# Antibody variants against an SH3 domain-containing protein

The target, an SH3 domain-containing protein from Verrucomicrobiota: MQRFTANSDYEEQDRRPIRLDVGDEVTAGPPDRAWPGWIWATDRDGNHGYIPEDDLQAIDGGRFRVTRAFDPTVLTIRRGDRLESLRQIHGWHWCRNEAGAEGWVAGYLLRPE

The starting antibody Fv, numbered sequentially along each chain: VH: QVQLQESGPGLVKPSETLSLTCTVSGFDDDDYIIHWVRQAPGKGLEWLGVINSYGSTMYNTPFTSRLTISVDTSKNQFSLKLSSVTAADTAVYYCARFYNSTLDHWGQGTLVTVSS VL: EIVLTQSPDFQSVTPKEKVTITCRASQSVGKNLHWYQQKPDQSPKLLIKHASTLESGIPSRFSGSGSGTDFTLTINSLEAEDAATYYCQQNGRRYITFGQGTKLEIK

Backbone model:
Amino acid sequence: MQRFTANSDYEEQDRRPIRLDVGDEVTAGPPDRAWPGWIWATDRDGNHGYIPEDDLQAIDGGRFRVTRAFDPTVLTIRRGDRLESLRQIHGWHWCRNEAGAEGWVAGYLLRPE
Amino acid sequence: QVQLQESGPGLVKPSETLSLTCTVSGFDDDDYIIHWVRQAPGKGLEWLGVINSYGSTMYNTPFTSRLTISVDTSKNQFSLKLSSVTAADTAVYYCARFYNSTLDHWGQGTLVTVSS
Amino acid sequence: EIVLTQSPDFQSVTPKEKVTITCRASQSVGKNLHWYQQKPDQSPKLLIKHASTLESGIPSRFSGSGSGTDFTLTINSLEAEDAATYYCQQNGRRYITFGQGTKLEIK
């Protein structure tokens, strides 16, 4: 568990992105559109988003089962916020602030403490 | 005042590596977030990637195999290297400060021409 | 990938006219949409941040509006110095993209 300080503001913008529970199935987009370590996925309702490949298990032919629930929340941060990193994966951190709010933060927005 | 200035060779041969430097100043501390953006002659703006003062990077997907962005905080310098260049990499290259979710200060840009 | 489509690509305008430029995002970006002005042989310059907030030092004839997918930059009374290319830019989804640009020329 690492501690960071936010070195920039960032506001939460996306209200209804892809959210997945363990056992859900998704299909993946072409590999050339994926971020390193992230896969562009589509759920059964047509919602899209990048999911850590580590949280998906291949079934067959581009179909995957979710092995870890995915919460798409992007944490709203302000420069100077103290953050606890609970998970780091492929350049992103799932963080908690002092108010107990949690969400994703890109690593380039973080200053190590 | 925040200032950014790009510098580089101007001319690079095909298949070689393009190398640029962005020197920054005017921040209260050494906690910078710097984006690189390029613009081919007569074309629009194309985002290349970002780095912070601690070396954390993110690259635009088409460039992940050729692009390296780095920082030397002792010199307030950010570097860009783009390998295996072609004529399609001819552009004006900008560095810009990321602050308050925007690119609020830009360098003057440096033209790099890829030609035999 | 979020594609930003500007309209028009090019417009020939007369001073004192009201000019409207649109930017349409292929997916919602909330208010995380920004506008830049680039004059010939110059670097881009931030005009409008977060869809509608005027950057310090920018003339009040510039304004922005919109949220989600549809955004507008307005120049209420065009000055000759406003001849430039205008770009919208989003960072509402993990990465940055720019619109293709709108070039304004003075008649």

All structures and outcomes here are computed predictions, not measurements, and real binding may differ.

## The light CDR3 loop

What happens on changing light Arg94 to His?

Result: The modelled interface improves, and this variant becomes the current lead. Arginine rests against target Trp92. Histidine keeps that contact and adds target Tyr10 and Ala106, while backbone hydrogen bonds form with target Tyr10 and Tyr108. The shorter residue may let the loop settle against this aromatic patch.

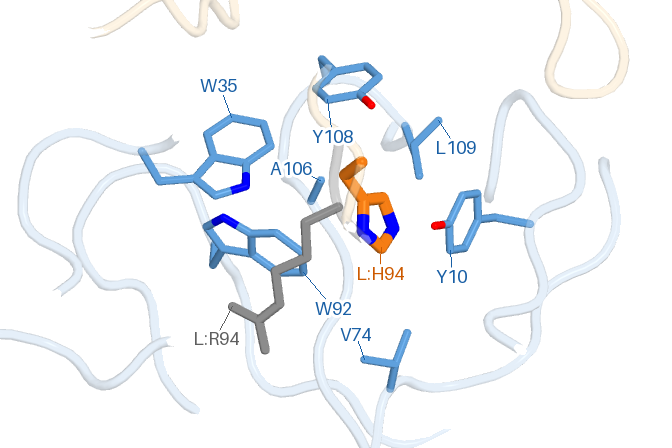
Light Arg94 to His, with the old side chain gray, the new one orange and target residues, including Tyr10, Trp92 and Tyr108, blue. Each close-up shows one of several predicted models, with close polar atoms joined by dashes; the description keeps to bonds found in a majority of the models.

How does light Tyr95 to Phe fare?

Result: Predicted binding is about the same, so Tyr95 stays. Both rings lie against target Trp35, and phenylalanine also meets target Ala34. The hydroxyl appears dispensable.

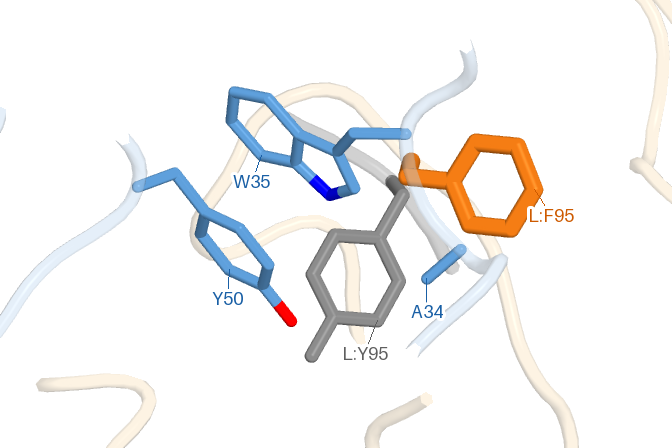
Light Tyr95 to Phe beside target Ala34, Trp35 and Tyr50.

What does light His94 to Gly do?

Result: The variant roughly matches the current lead in silico, and His94 is retained. Glycine gives up the side-chain packing but preserves the backbone hydrogen bonds to target Tyr10 and Tyr108. The earlier gain may therefore owe more to removing arginine and placing the backbone than to the histidine ring.

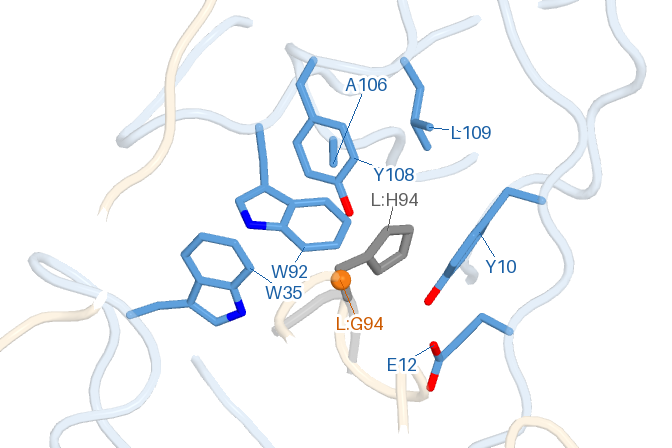
Light His94 to Gly among target Tyr10, Trp92, Ala106 and Tyr108.

## Heavy CDR3 and light CDR1

What is the effect of heavy Ser101 to Lys?

Result: This variant is predicted to bind better and becomes the current lead. Serine's hydrogen bond to the backbone of target Asp9 gives way to lysine packing against that residue. A positive charge plausibly suits this acidic stretch, although no salt bridge appears and contacts also shift elsewhere.

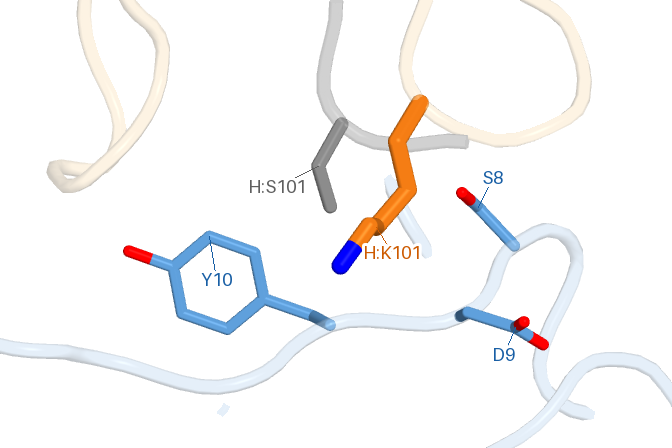
Heavy Ser101 to Lys near target Ser8, Asp9 and Tyr10.

How does light Asn32 to His compare?

Result: It underperforms in silico and is set aside. Asparagine only grazes target Glu11 and Gln13, whereas histidine packs against Gln13 and hydrogen bonds to it. These closer contacts do not explain the decline.

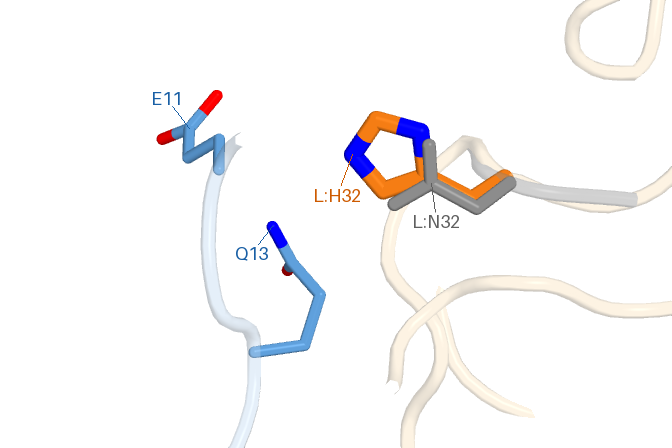
Light Asn32 to His beside target Glu11 and Gln13.

## Heavy CDR2 at target Tyr108

What follows from heavy Val50 to Ala?

Result: The modelled interface deteriorates sharply, so Val50 stays. Valine sits against target Tyr108, and alanine may be too small to support that ring. The variant cannot be placed reliably on the target, leaving its contacts unknown.

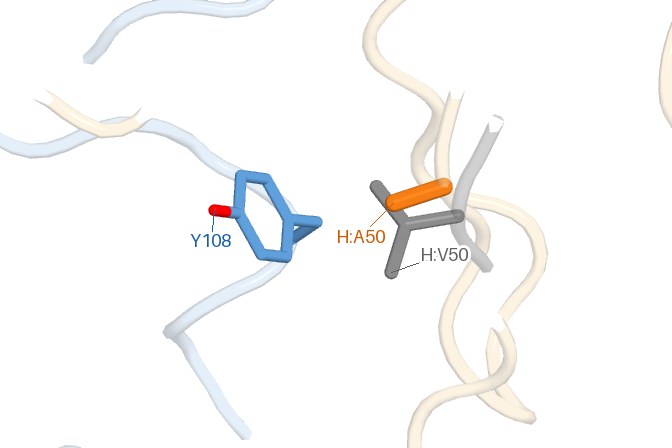
Heavy Val50 to Ala with target Tyr108.

What about a larger side chain, heavy Val50 to Leu?

Result: The variant is predicted to bind far worse and is dropped. Again, the binding geometry is too uncertain to interpret. Since smaller and larger hydrophobic residues both fare badly, the space beside target Tyr108 seems to favor valine's size and branching.

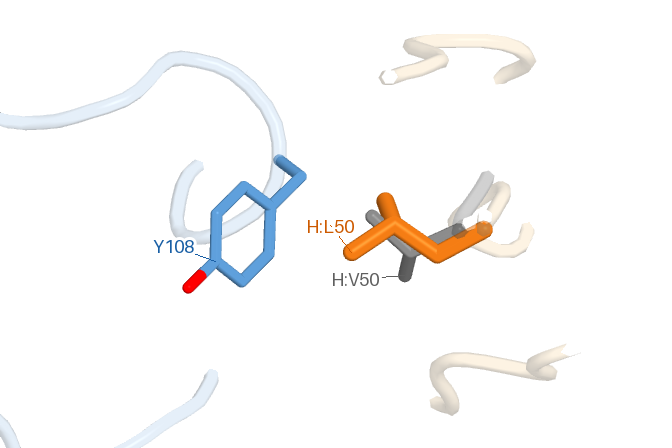
Heavy Val50 to Leu with target Tyr108.

## Across light CDR3 and CDR1

What happens with light Arg93 to Gly?

Result: The modelled interface deteriorates, and Arg93 is kept. Arginine forms a salt bridge with target Glu12 and leans on target Asp14, while glycine merely brushes target Tyr10 and Trp35. A new salt bridge between heavy Lys101 and target Glu11 apparently does not make up the loss.

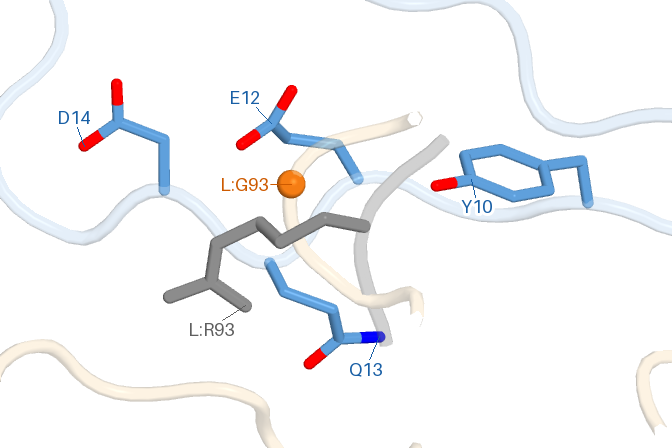
Light Arg93 to Gly near target Tyr10, Glu12, Gln13 and Asp14.

How does light Tyr95 to Thr perform?

Result: It underperforms by a wide margin in silico and is discarded. In the current lead, tyrosine spans target Arg33 and Trp35, but threonine reaches only Trp35. Among other shifts, heavy Asp31 loses its hydrogen bond to target Asn7. Given that phenylalanine is tolerated, a broad ring may help seat the antibody.

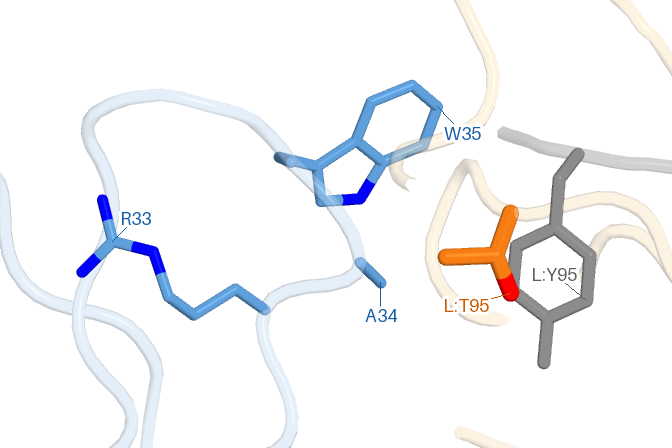
Light Tyr95 to Thr beside target Arg33, Ala34 and Trp35.

What does light His94 to Arg do with heavy Lys101 present?

Result: The variant is predicted to bind much worse, so His94 remains. Arginine lies against target Trp35, Tyr50 and Trp92, but the backbone hydrogen bonds to target Tyr10 and Tyr108 disappear. This supports the inference that its long side chain disturbs a loop position available to histidine and glycine.

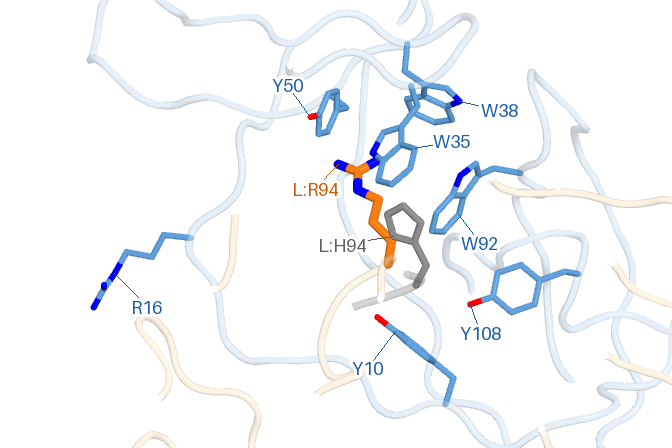
Light His94 to Arg among target Tyr10, Trp35, Tyr50, Trp92 and Tyr108.

What comes of light Gly30 to Asn?

Result: This substitution underperforms in silico and is not adopted. Glycine skims target Gln13, and asparagine makes only faint contact with target Glu11 and Gln13. The contacts offer no clear cause.

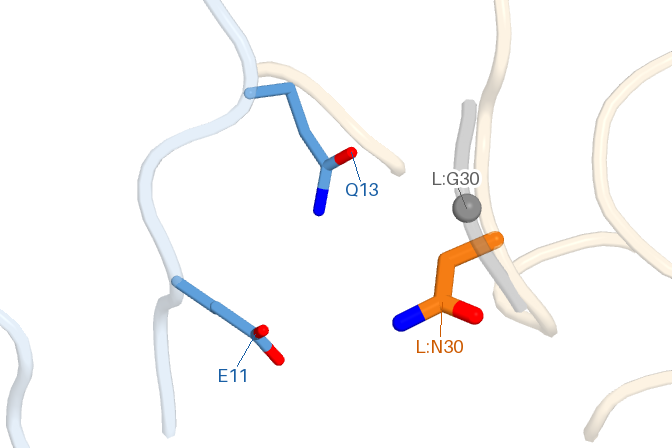
Light Gly30 to Asn near target Glu11 and Gln13.

How does the interface respond to light Asn91 to Trp?

Result: The variant outperforms the current lead in silico and replaces it. Asparagine hardly reaches target Tyr10. Tryptophan packs against target Tyr10, Tyr108 and Leu109 and hydrogen bonds to Tyr108. Its large indole probably fills space along this hydrophobic surface while also offering a hydrogen bond donor.

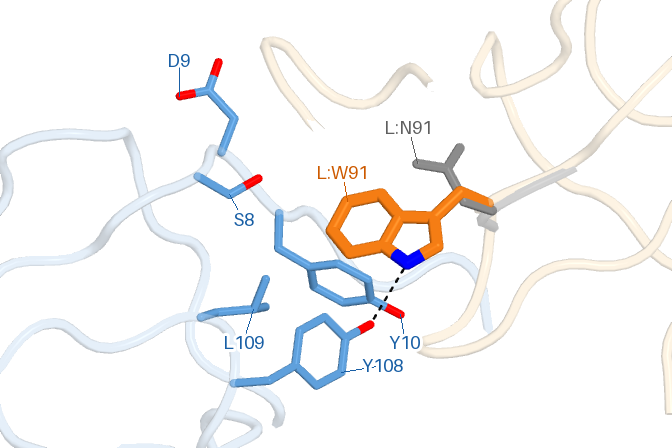
Light Asn91 to Trp among target Tyr10, Tyr108 and Leu109.

What is the effect of light Tyr95 to Glu?

Result: The modelled interface deteriorates markedly, and Tyr95 stays. Tyrosine now rests on target Arg33, whereas glutamate contacts target Trp35 and forms no salt bridge with Arg33. Light Glu1 also loses its backbone hydrogen bond to target Asp32. As with threonine, the missing aromatic ring is a likely cause.

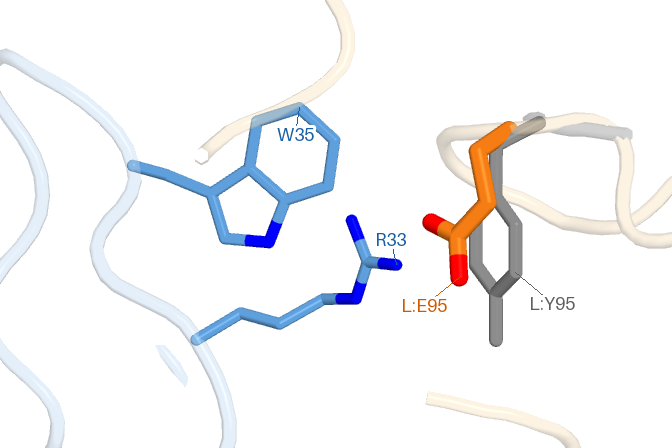
Light Tyr95 to Glu beside target Arg33 and Trp35.

## Aromatic residues of heavy CDR2 and light CDR3

How does heavy Tyr54 to Phe fare?

Result: The modelled interface holds steady, and the current lead keeps Tyr54. Either ring lies against target Arg111 and Pro112, suggesting that this packing does not need the hydroxyl. Heavy Asn52 loses a hydrogen bond to the backbone of target Gly107 at no evident cost.

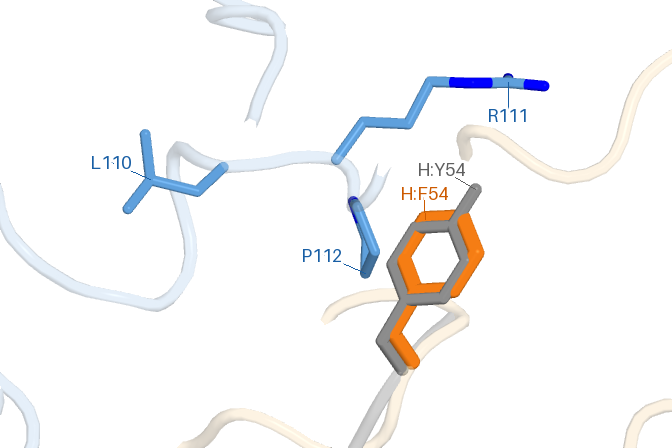
Heavy Tyr54 to Phe near target Leu110, Arg111 and Pro112.

With light Trp91 in place, what does light Tyr95 to Phe do?

Result: Predicted binding is again essentially unchanged, so Tyr95 is retained. The contact moves from target Arg33 to Trp35, just as it does with glutamate. Their different outcomes suggest that aromatic character matters more than which neighbor is touched.

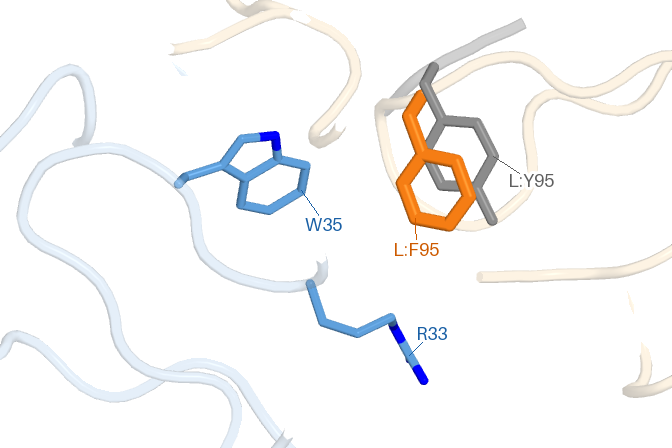
Light Tyr95 to Phe beside target Arg33 and Trp35.

What happens on changing light Trp91 to Val?

Result: The variant is predicted to bind far worse, and Trp91 stays. Valine scarcely reaches target Tyr10 and Tyr108, losing both the packing and the hydrogen bond of tryptophan. Hydrophobicity alone seems insufficient without the reach of a large side chain.

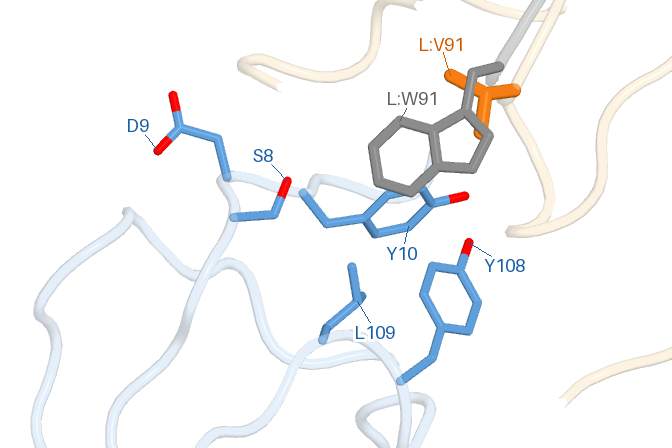
Light Trp91 to Val among target Tyr10, Tyr108 and Leu109.

## The CDR1 loops

How does light Gly30 to Pro compare?

Result: It performs on a par with the current lead in silico, and Gly30 is kept. Glycine now makes a backbone hydrogen bond with target Gln13, which proline exchanges for packing against the same residue. The trade appears roughly even.

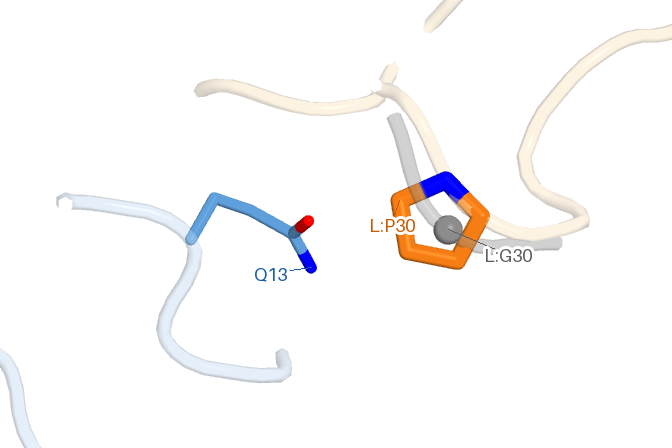
Light Gly30 to Pro with target Gln13.

What follows from heavy Asp31 to Gly?

Result: Predicted binding hardly changes, and Asp31 stays. Aspartate hydrogen bonds to target Asn7 and forms a salt bridge with target Arg111, while glycine only grazes Asn7. These polar contacts may contribute little overall, perhaps because water competes for them.

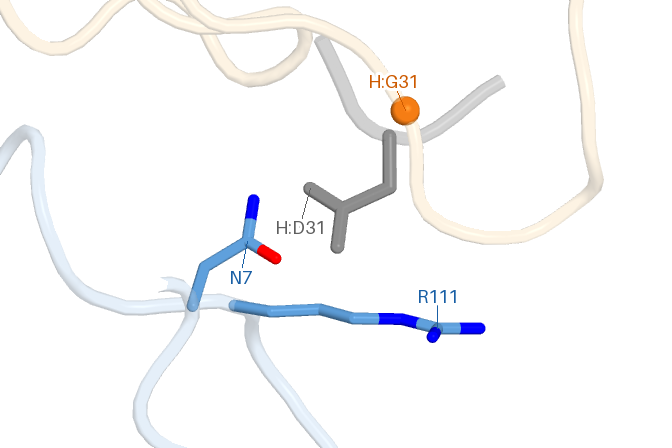
Heavy Asp31 to Gly near target Asn7 and Arg111.

## The whole interface

The best design carries light Arg94 to His, heavy Ser101 to Lys and light Asn91 to Trp. It is predicted to bind far better than the start, and its interface is modelled with confidence.

Its sequence: VH: QVQLQESGPGLVKPSETLSLTCTVSGFDDDDYIIHWVRQAPGKGLEWLGVINSYGSTMYNTPFTSRLTISVDTSKNQFSLKLSSVTAADTAVYYCARFYNKTLDHWGQGTLVTVSS VL: EIVLTQSPDFQSVTPKEKVTITCRASQSVGKNLHWYQQKPDQSPKLLIKHASTLESGIPSRFSGSGSGTDFTLTINSLEAEDAATYYCQQWGRHYITFGQGTKLEIK

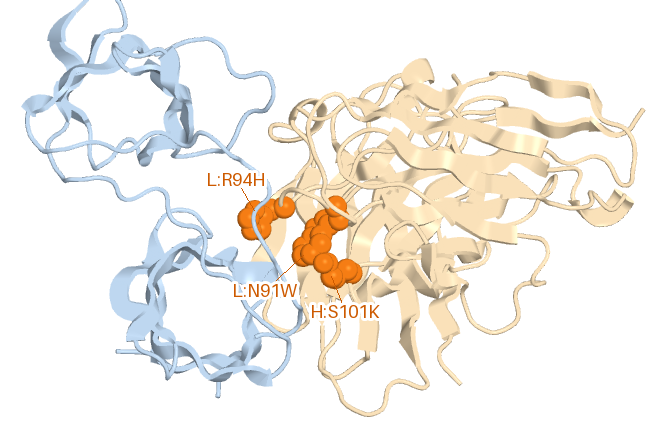
The whole final complex, with the target pale blue, the binder pale orange and side chains that differ from the start as orange spheres.

The predictions favor a close fit around target Tyr10, Tyr108 and Leu109. That means a large ring at light 91, where tryptophan surpasses asparagine and valine, and valine at heavy 50 over alanine or leucine. At light 94, they favor histidine or glycine, which permit backbone hydrogen bonding to this patch, and argue against arginine. Heavy Asn52 and Met58 also contact target Tyr108, but no variant tests them.

Beside target Arg33 and Trp35, the predictions favor tyrosine or phenylalanine at light 95 and strongly disfavor threonine and glutamate. Along the acidic stretch from target Asp9 to Asp14, they favor positively charged light Arg93 and heavy Lys101, although the lysine is not among the final design's main contacts.

There is more freedom at heavy 54, which accepts phenylalanine, and heavy 31, which accepts glycine. In light CDR1, proline is tolerated at position 30, but the predictions argue against asparagine there and histidine at position 32.